The starting design is a helical minibinder of 93 residues, directed against a nucleotide modification associated domain-containing protein from Prokaryotic dsDNA virus sp.

Target sequence: MKHDHMIELMSDIMTEIMDTHRKGQKEYAMDEDNVFANFERIAEQTGFDKKMILWIYFMKHVDGIASYLRGHQSQREDVRGRLTDAMVYLSILWGMIDSEDMKYPNKSKYYYNRLKGETSNGIRETR

Starting design: MDEELQKLLKKLQEMIEEDAPADKAVKLAKKLVDKKIENRKKGINNSDIIDVIKILVERIRAAAERNGELDEEIDDQIDKLLEKLDEEEKKQQ

Structure prediction before any mutation:
């Protein structure tokens, strides 16, 4: 696969992630503006932190991807559905981390520098 | 919220992450499902928790398969747990 083709595919993948998240938000959040509401509600019921609830849901799809990679050829589902769901959960986890960093900006130089377009001492400066 | 149910959930999650033997994980999962059913019979309703329990039970199967521990007995016990959870879910609708 050529690099330009992969860049175009990444654009299509981002669209799929956004569409999948929008559908899930309508179905589970019940018009709630808080994107974490479902995870927070389950966290209260289970006694887990909401990031652990997200991790549990994410790992279901990781297990399915690993099963595909071991050659479970009788599977009828397209593994890309599990890939999309996993990427949506990772995107929400990023949002949870960003939300916590907004509360404590002095602890999160990475988040603060990313918003300003700065890099945190060379992690991305060595392009 | 039922503290015993929450303790069983936490312990099962920890066993799965630590890759505990499948027979021990299934035994704990049975206690968890029985406790959930007992709580419903006492009028304690935790409908959102059923989906989390189903995911954890399915993860036991995935780990057992990965580790070569998924024999017919373990697989049958997992299927029975998932059937009980499906029935429990219908009773809470």
């Amino acid at each position: 696969m050529k690099h330009d083709h992969m860049i175009e595919l990444m654009s299509d993948i981002m669209t799929e992630i956004m569409d999948t998240h929008r559908k899930g938000q309508k179905e589970y959040a019940m018009d709630e503006d808080n994107v974490f509401a479902n995870f927070e509600r389950i966290a209260e019921q289970t006694g887990f932190d909401k990031k652990m609830i997200l991790w549990i849901y994410f790992m279901k799809h990781v297990d399915g991807i690993a099963s595909y990679l071991r050659g479970h050829q009788s599977q009828r589902e397209d593994v890309r559905g599990r890939l999309t769901d996993a990427m949506v959960y990772l995107s929400i986890l990023w949002g949870m981390i960003d939300s916590e960093d907004m509360k404590y900006p002095n602890k999160s130089k990475y988040y603060y520098n990313r918003l300003k377009g700065e890099t945190s001492n060379g992690i991305r400066e060595t392009r | 919220m039922d503290e015993e149910l929450q303790k069983l959930l936490k312990k099962l999650q920890e066993m799965i992450e630590e890759d505990a033997p499948a027979d021990k994980a299934v035994k704990l999962a049975k206690k968890l499902v029985d406790k959930k059913i007992e709580n419903r019979k006492k009028g304690i309703n935790n409908s959102d928790i059923i989906d989390v329990i189903k995911i954890l039970v399915e993860r036991i199967r995935a780990a057992a398969e990965r580790n070569g521990e998924l024999d017919e007995e373990i697989d049958d016990q997992i299927d029975k747990l998932l059937e009980k959870l499906d029935e429990e879910e219908k009773k809470q609708q």

The binder rests on the target through its first and third helices. Helix 1 lies against target Q45, T46 and the loop residues G47 and F48, reaching as far as W55 and I56. Helix 3 runs from target R41, across I56, Y57, M59 and K60, to D63, R70 and H72. Nothing here is measured: the structures are predicted, and each effect comes from comparing computed interfaces. Every mutant is made from, and compared with, the best design so far, called the template. Substitutions always refer to the binder.

## Mutant 1: Q6T, I55W, R66Y

In the template, Q6 hydrogen-bonds to the backbone of target Q45 and lies against T46 and G47. I55 nestles among target I56, Y57 and K60, while R66 sits beside the like-charged target R70.

This mutant is expected to be a much weaker binder. It cannot be placed reliably on the target, so its contacts are unknown. Threonine may be too short for the backbone bond and tryptophan too large for the space at 55, but the three effects cannot be separated.

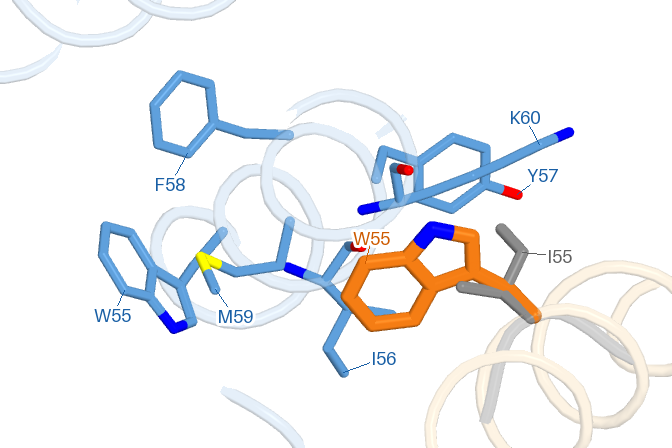
I55W, with the mutant laid onto the template's pose, showing the old side chain in gray, the new one in orange and target residues W55 to K60 in blue. Here and below, any dashes link polar atoms that lie close in one sampled model; the description keeps to bonds found in a majority of the models.

## Mutant 2: Q13L, E58D, A62M

Q13 rests on target F48 and I56, E58 grazes target K60, and A62 lies against target D63.

The substitutions are predicted to weaken binding. L13 keeps target F48 but trades I56 for M52, D58 makes no lasting contact, and M62 still meets target D63. Binder E17 also loses its bond to target W55, and binder L56 leaves target I56. The reduced coverage of that hydrophobic side chain may explain the decline.

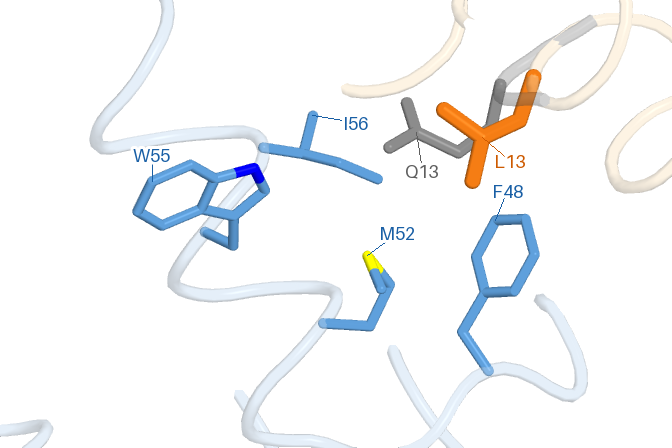
Q13L with target F48, M52, W55 and I56.

## Mutant 3: Q6N, N46R, D48S

Q6 supplies the backbone bond to target Q45, a residue that N46, in a binder loop, only brushes. D48 forms a salt bridge with target R41 and a hydrogen bond with Q45.

Together these changes are expected to hurt. The shorter N6 retains only target T46. R46 bonds to the backbone of target Q45, and S48 hydrogen-bonds to target R41 and Q45, but the salt bridge is gone. The new bonds probably do not repay the loss of the charge pair and of the reach of Q6.

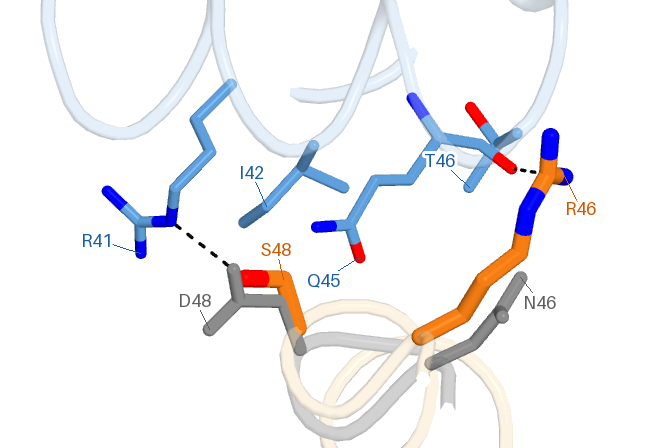
D48S and N46R with target R41, I42, Q45 and T46.

## Mutant 4: D34A, D51E, E65D

D34, on helix 2, has no lasting contact with the target. D51 hydrogen-bonds to target Y57, and E65 to target H72.

The combination is predicted to be neutral, and the template stays. A34 remains out of contact, E51 skims target Y57, and D65 is only marginally near target R70 and H72. Both hydrogen bonds disappear at no apparent net cost, suggesting that neither is essential.

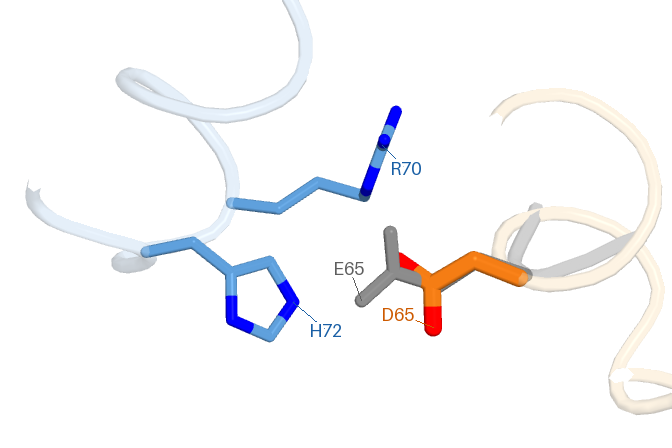
E65D with target R70 and H72.

## Mutant 5: E17D, L56V, E65H

E17 hydrogen-bonds to target W55, L56 leans on target I56, and E65 bonds to target H72.

A large weakening of binding is predicted. D17 and V56, each a carbon shorter, hardly reach their partners, and H65 lies against target H72 without a hydrogen bond. Binder V52 picks up target I56. Looser hydrophobic packing at 56 is a plausible cause, as is removal of the acid at 65 near target R70.

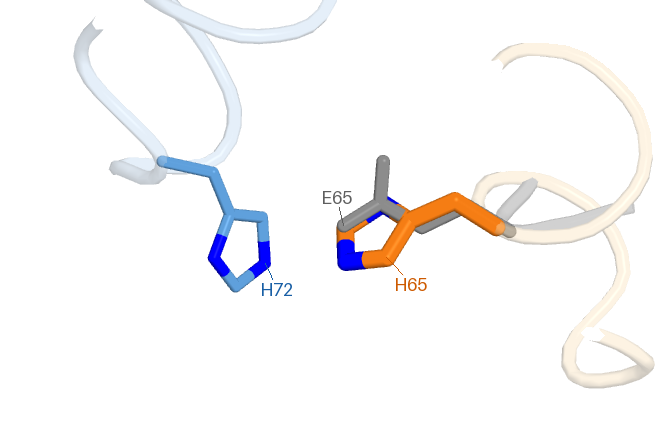
E65H with target H72.

## Mutant 6: K10I, D51M, I55W

K10 lies across target F48, D51 bonds to target Y57, and I55 contacts target I56, Y57 and K60.

The mutant is expected to be a weaker binder, and its pose shifts. I10 makes only glancing contacts, M51 rests on target I56 and Y57, and W55 of the binder keeps I56 alone. New bonds form near target E44 and Q45, but binder Q13, E17 and D48 each lose an interaction. Both mutants carrying I55W fare poorly, consistent with a space too small for an indole ring.

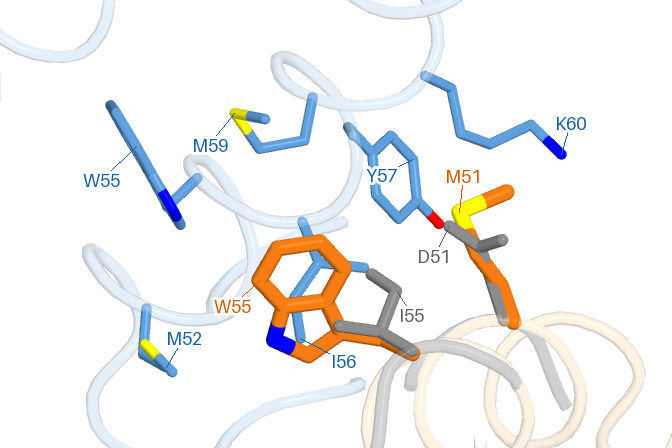
I55W and D51M, with the template laid onto the new pose, beside target M52, W55, I56, Y57, M59 and K60.

## Mutant 7: K10Q, R59H, E65D

K10 contacts target F48. R59 lies along target M59 and forms a salt bridge with D63, and E65 bonds to target H72.

These substitutions are predicted to strengthen binding, and all three enter the template. H59 fits against target M59 and D63, hydrogen-bonding to the latter. Q10 only grazes target F48, D65 has no lasting partner, and binder E17 loses its bond to target W55. The compact imidazole may suit this site by combining packing with a polar bond, although no mutant tests it alone.

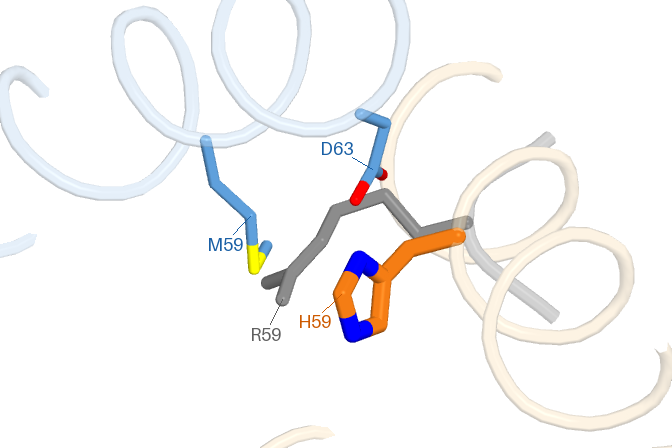
R59H with target M59 and D63.

## Mutant 8: D48N, I49V, A62I

In the new template, D48 pairs with target R41 and touches I42 and Q45. I49 rests on target Q45, and A62 on target D63.

The set is predicted to be deleterious. N48 bonds to target Q45 through its backbone but has no salt bridge. V49 touches target Q45 and T46, I62 stays on target D63, and binder Q13 loses target I56. Asparagine has nearly the shape of aspartate, so the missing charge is a likely contributor.

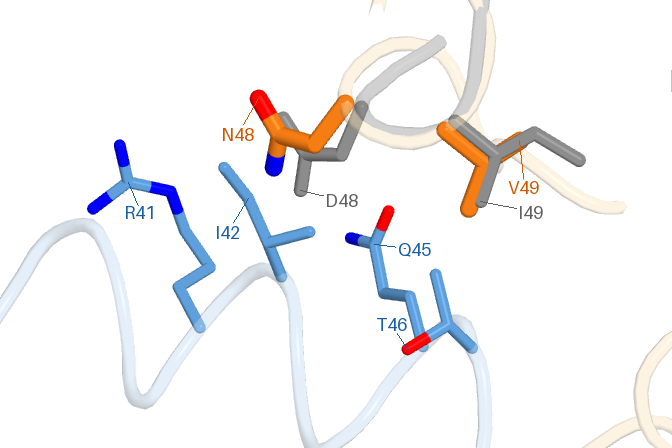
D48N and I49V with target R41, I42, Q45 and T46.

## Mutant 9: Q6H, H59F, R66K

Q6 bonds to the backbone of target Q45, H59 bonds to target D63, and R66 is only just in contact with target R70.

The changes are expected to hurt severely, and no dependable pose emerges. Phenylalanine cannot donate a hydrogen bond to target D63, and histidine may not reproduce the geometry of Q6. Without a reliable structure, these explanations remain conjecture.

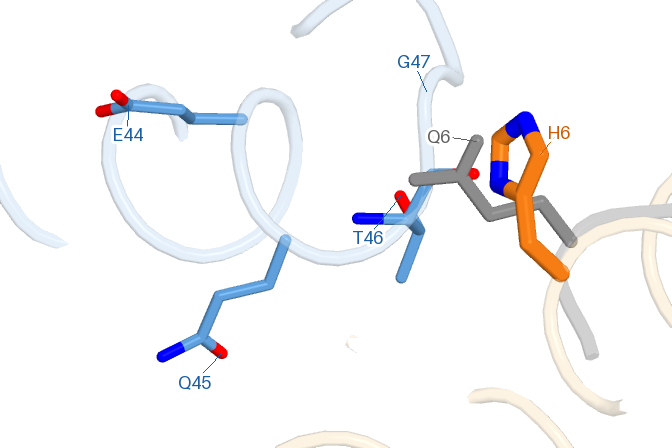
Q6H with target E44, Q45, T46 and G47.

## Mutant 10: M1I, Q13K, N46Y

M1 lies against target E44 and Q45, Q13 spans target F48, M52 and I56, and N46 brushes target Q45.

Predicted binding is essentially unchanged, and the template is retained. I1 and Y46 make only faint contacts. K13 keeps target F48 and M52, perhaps because the aliphatic stem of lysine can stand in for that of glutamine. Closer contact of binder Q10 with target F48, and a backbone bond from binder D48 to target Q45, may offset the losses.

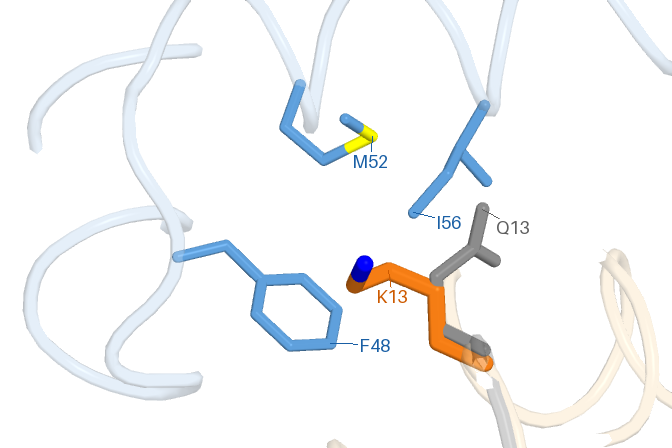
Q13K with target F48, M52 and I56.

## Mutant 11: M1F, D48Q, I49L

M1 touches target E44 and Q45, D48 holds the salt bridge to target R41, and I49 contacts target Q45.

This combination is predicted to be strongly deleterious. F1 scarcely meets target E44, Q48 keeps only target I42, and L49 moves to target T46. Binder Q10 and H59 gain bonds to the target backbone, though H59 no longer packs against target D63. Losing the salt bridge along with three contacts to target Q45 probably outweighs the gains.

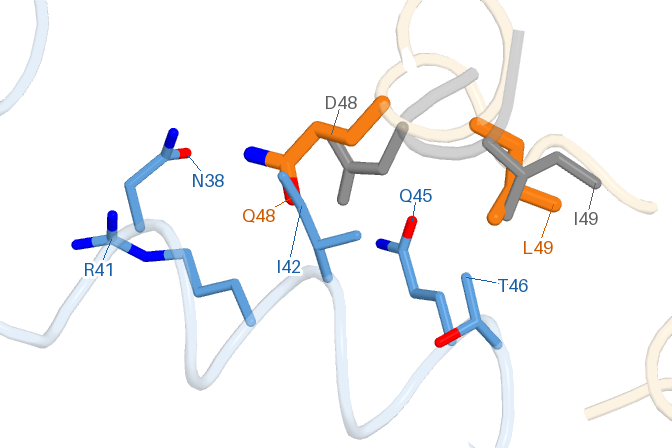
D48Q and I49L with target N38, R41, I42, Q45 and T46.

## Mutant 12: L9F, E17V, D48N

L9 sits against target T46 and F48, E17 grazes target M52, and D48 pairs with target R41.

The result is expected to be a weaker binder. F9 keeps both partners, V17 falls out of contact, and N48 bonds to target Q45 but not R41. Binder Q6 loses its backbone bond, Q13 loses target I56, and H59 loses target M59. Besides the missing charge, the larger ring at 9 may displace helix 1.

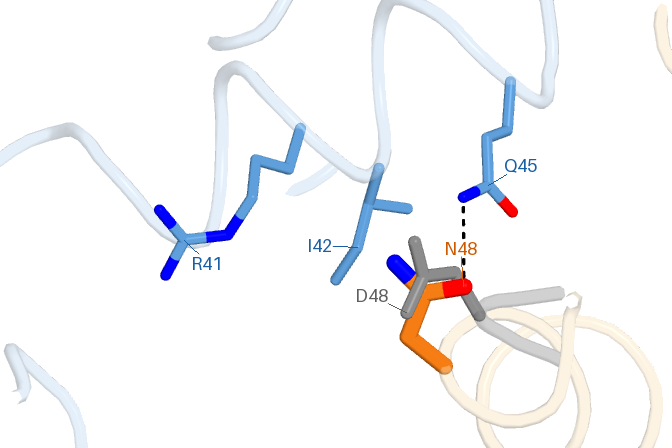
D48N with target R41, I42 and Q45.

## Mutant 13: M1L, I49S, D51E

M1 contacts target E44 and Q45, I49 rests on target Q45, and D51 both touches and hydrogen-bonds to target Y57.

Binding is predicted to weaken. L1 keeps only target E44, and S49 trades packing for a backbone bond to target Q45. E51 stays on target Y57 and gains a salt bridge with K60. Since D51E also appears in the neutral mutant 4, the lost packing around target Q45 is the likelier cause.

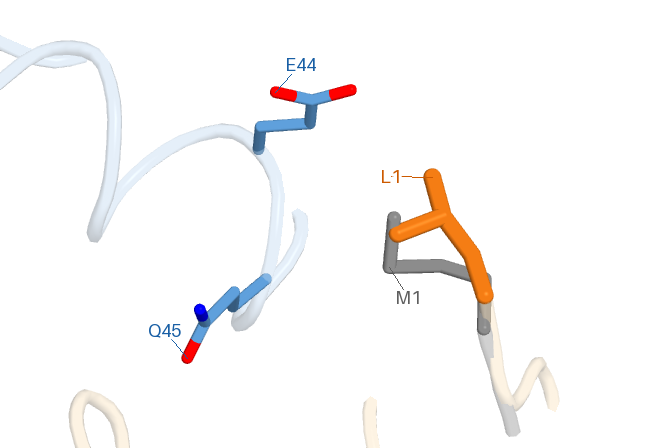
M1L with target E44 and Q45.

## Mutant 14: E17M, N46S, D51E

E17 and N46 are at the fringes of target M52 and Q45, respectively, while D51 bonds to target Y57.

The substitutions are expected to help, and this mutant becomes the template. M17 settles on target M52, S46 hydrogen-bonds to target Q45, and E51 lies against target Y57. Binder D65 now forms a salt bridge with target R70, and binder R66 pairs with target D63 while resting on R70. Methionine plausibly suits a hydrophobic neighbour better than glutamate does. D51E has now accompanied three different outcomes, so positions 17 and 46 are the likelier contributors, though neither is isolated.

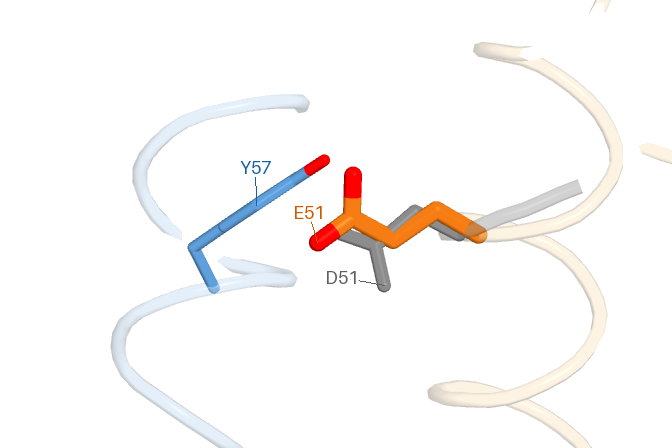
D51E with target Y57.

## Mutant 15: D48Q, E51I, D65W

D48 and D65 form salt bridges with target R41 and R70, respectively, and E51 rests on target Y57.

Here the mutant is expected to be a far weaker binder. Q48 keeps only target I42, I51 hardly reaches target Y57, and W65 lies against target R70. Binder H59 and R66 also lose packing. Removing three acids breaks a charge pair at each end of the helix 3 contact surface, which probably accounts for much of the drop.

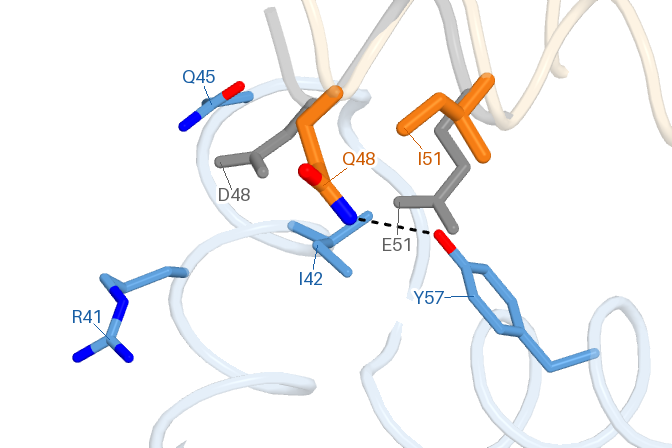
D48Q and E51I with target R41, I42, Q45 and Y57.

## Mutant 16: Q10M, H59F, R66F

In this template, Q10 bonds to the backbone of target G47 and touches F48. H59 and R66 both engage target D63, by a hydrogen bond and a salt bridge.

The substitutions are predicted to weaken binding greatly, and the mutant has no reliable placement. All three replace polar side chains with nonpolar ones. Target D63 would be left facing two phenyl rings with no donor for its carboxylate, a plausible source of the penalty.

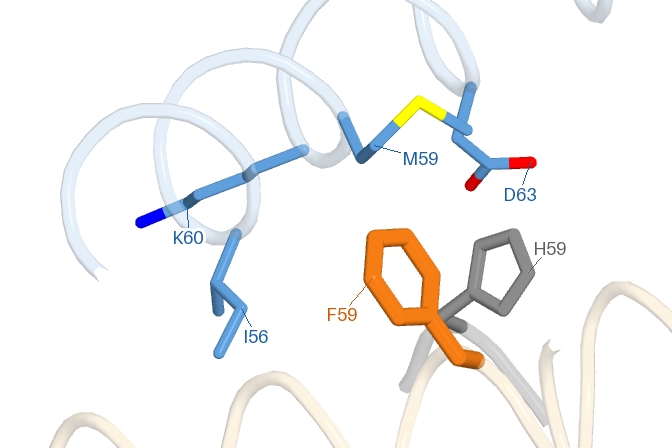
H59F with target I56, M59, K60 and D63.

## Mutant 17: L9Y, Q13Y, D65W

L9 contacts target T46 and F48, Q13 covers target F48, M52 and I56, and D65 pairs with target R70.

This set is expected to hurt badly. Both tyrosines keep the same partners, and W65 touches target R70 without a salt bridge. Binder Q6 loses its backbone bond, M17 leaves target M52, and R66 leaves target R70. The Q6 bond also vanishes in the mutant carrying L9F, suggesting that a ring at 9 pries helix 1 away.

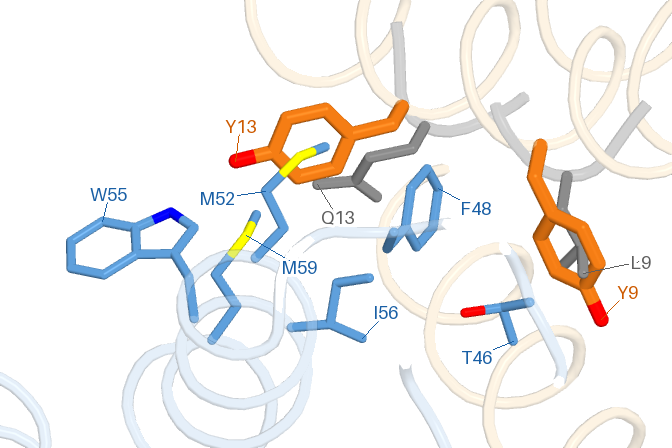
Q13Y and L9Y with target T46, F48, M52, W55, I56 and M59.

## Mutant 18: E4K, K27A, N67T

E4, K27 and N67 lie one on each helix, and none makes lasting contact with the target.

The changes are predicted to be neutral and are not carried forward. The new side chains also stay clear of the target, which probably explains the tolerance. Binder D65 gains a backbone bond to target R70 without evident benefit.

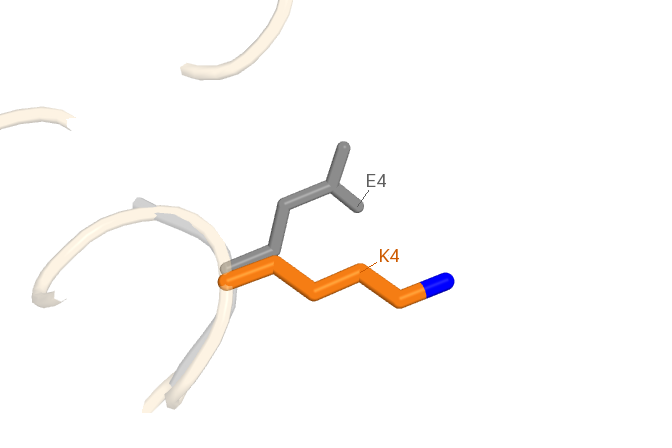
E4K, with no target residue close enough to be drawn.

## What the predictions favor

The best design is mutant 14, which carries K10Q, E17M, N46S, D51E, R59H and E65D. It has a confidently modelled interface and is expected to be a stronger binder than the starting design.

Final design: MDEELQKLLQKLQEMIMEDAPADKAVKLAKKLVDKKIENRKKGINSSDIIEVIKILVEHIRAAADRNGELDEEIDDQIDKLLEKLDEEEKKQQ

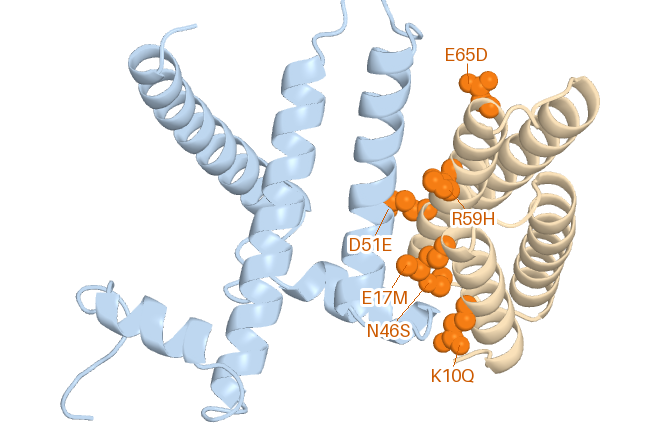
The final complex, with the target in pale blue, the binder in pale orange and the side chains that differ from the start as orange spheres.

Because substitutions always come in threes, preferences at single positions are inferences. On helix 1, the predictions favor glutamines at 6 and 10 to bond to the backbone of target Q45 and G47. They also favor leucine at 9, a flexible side chain at 13 and methionine at 17 to cover the hydrophobic patch of target F48, M52 and I56. In the binder loop, serine at 46 offers a hydrogen bond to target Q45.

On helix 3, the most consistent preference is for aspartate at 48, opposite target R41: every mutant replacing it is predicted to bind more weakly. Aliphatic residues suit 49, 55 and 56, alanine suits 62, and either acid is tolerated at 51. At the far end, the predictions favor histidine at 59 and arginine at 66 for target D63, with an acid at 65 for target R70.

They disfavor neutralizing 48 or 65, removing the donors that face target D63, shortening Q6, and introducing large aromatic rings at 9, 13, 55 or 65. This target appears to want closely fitting, moderately sized side chains over its hydrophobic centre, with complementary charges at both ends.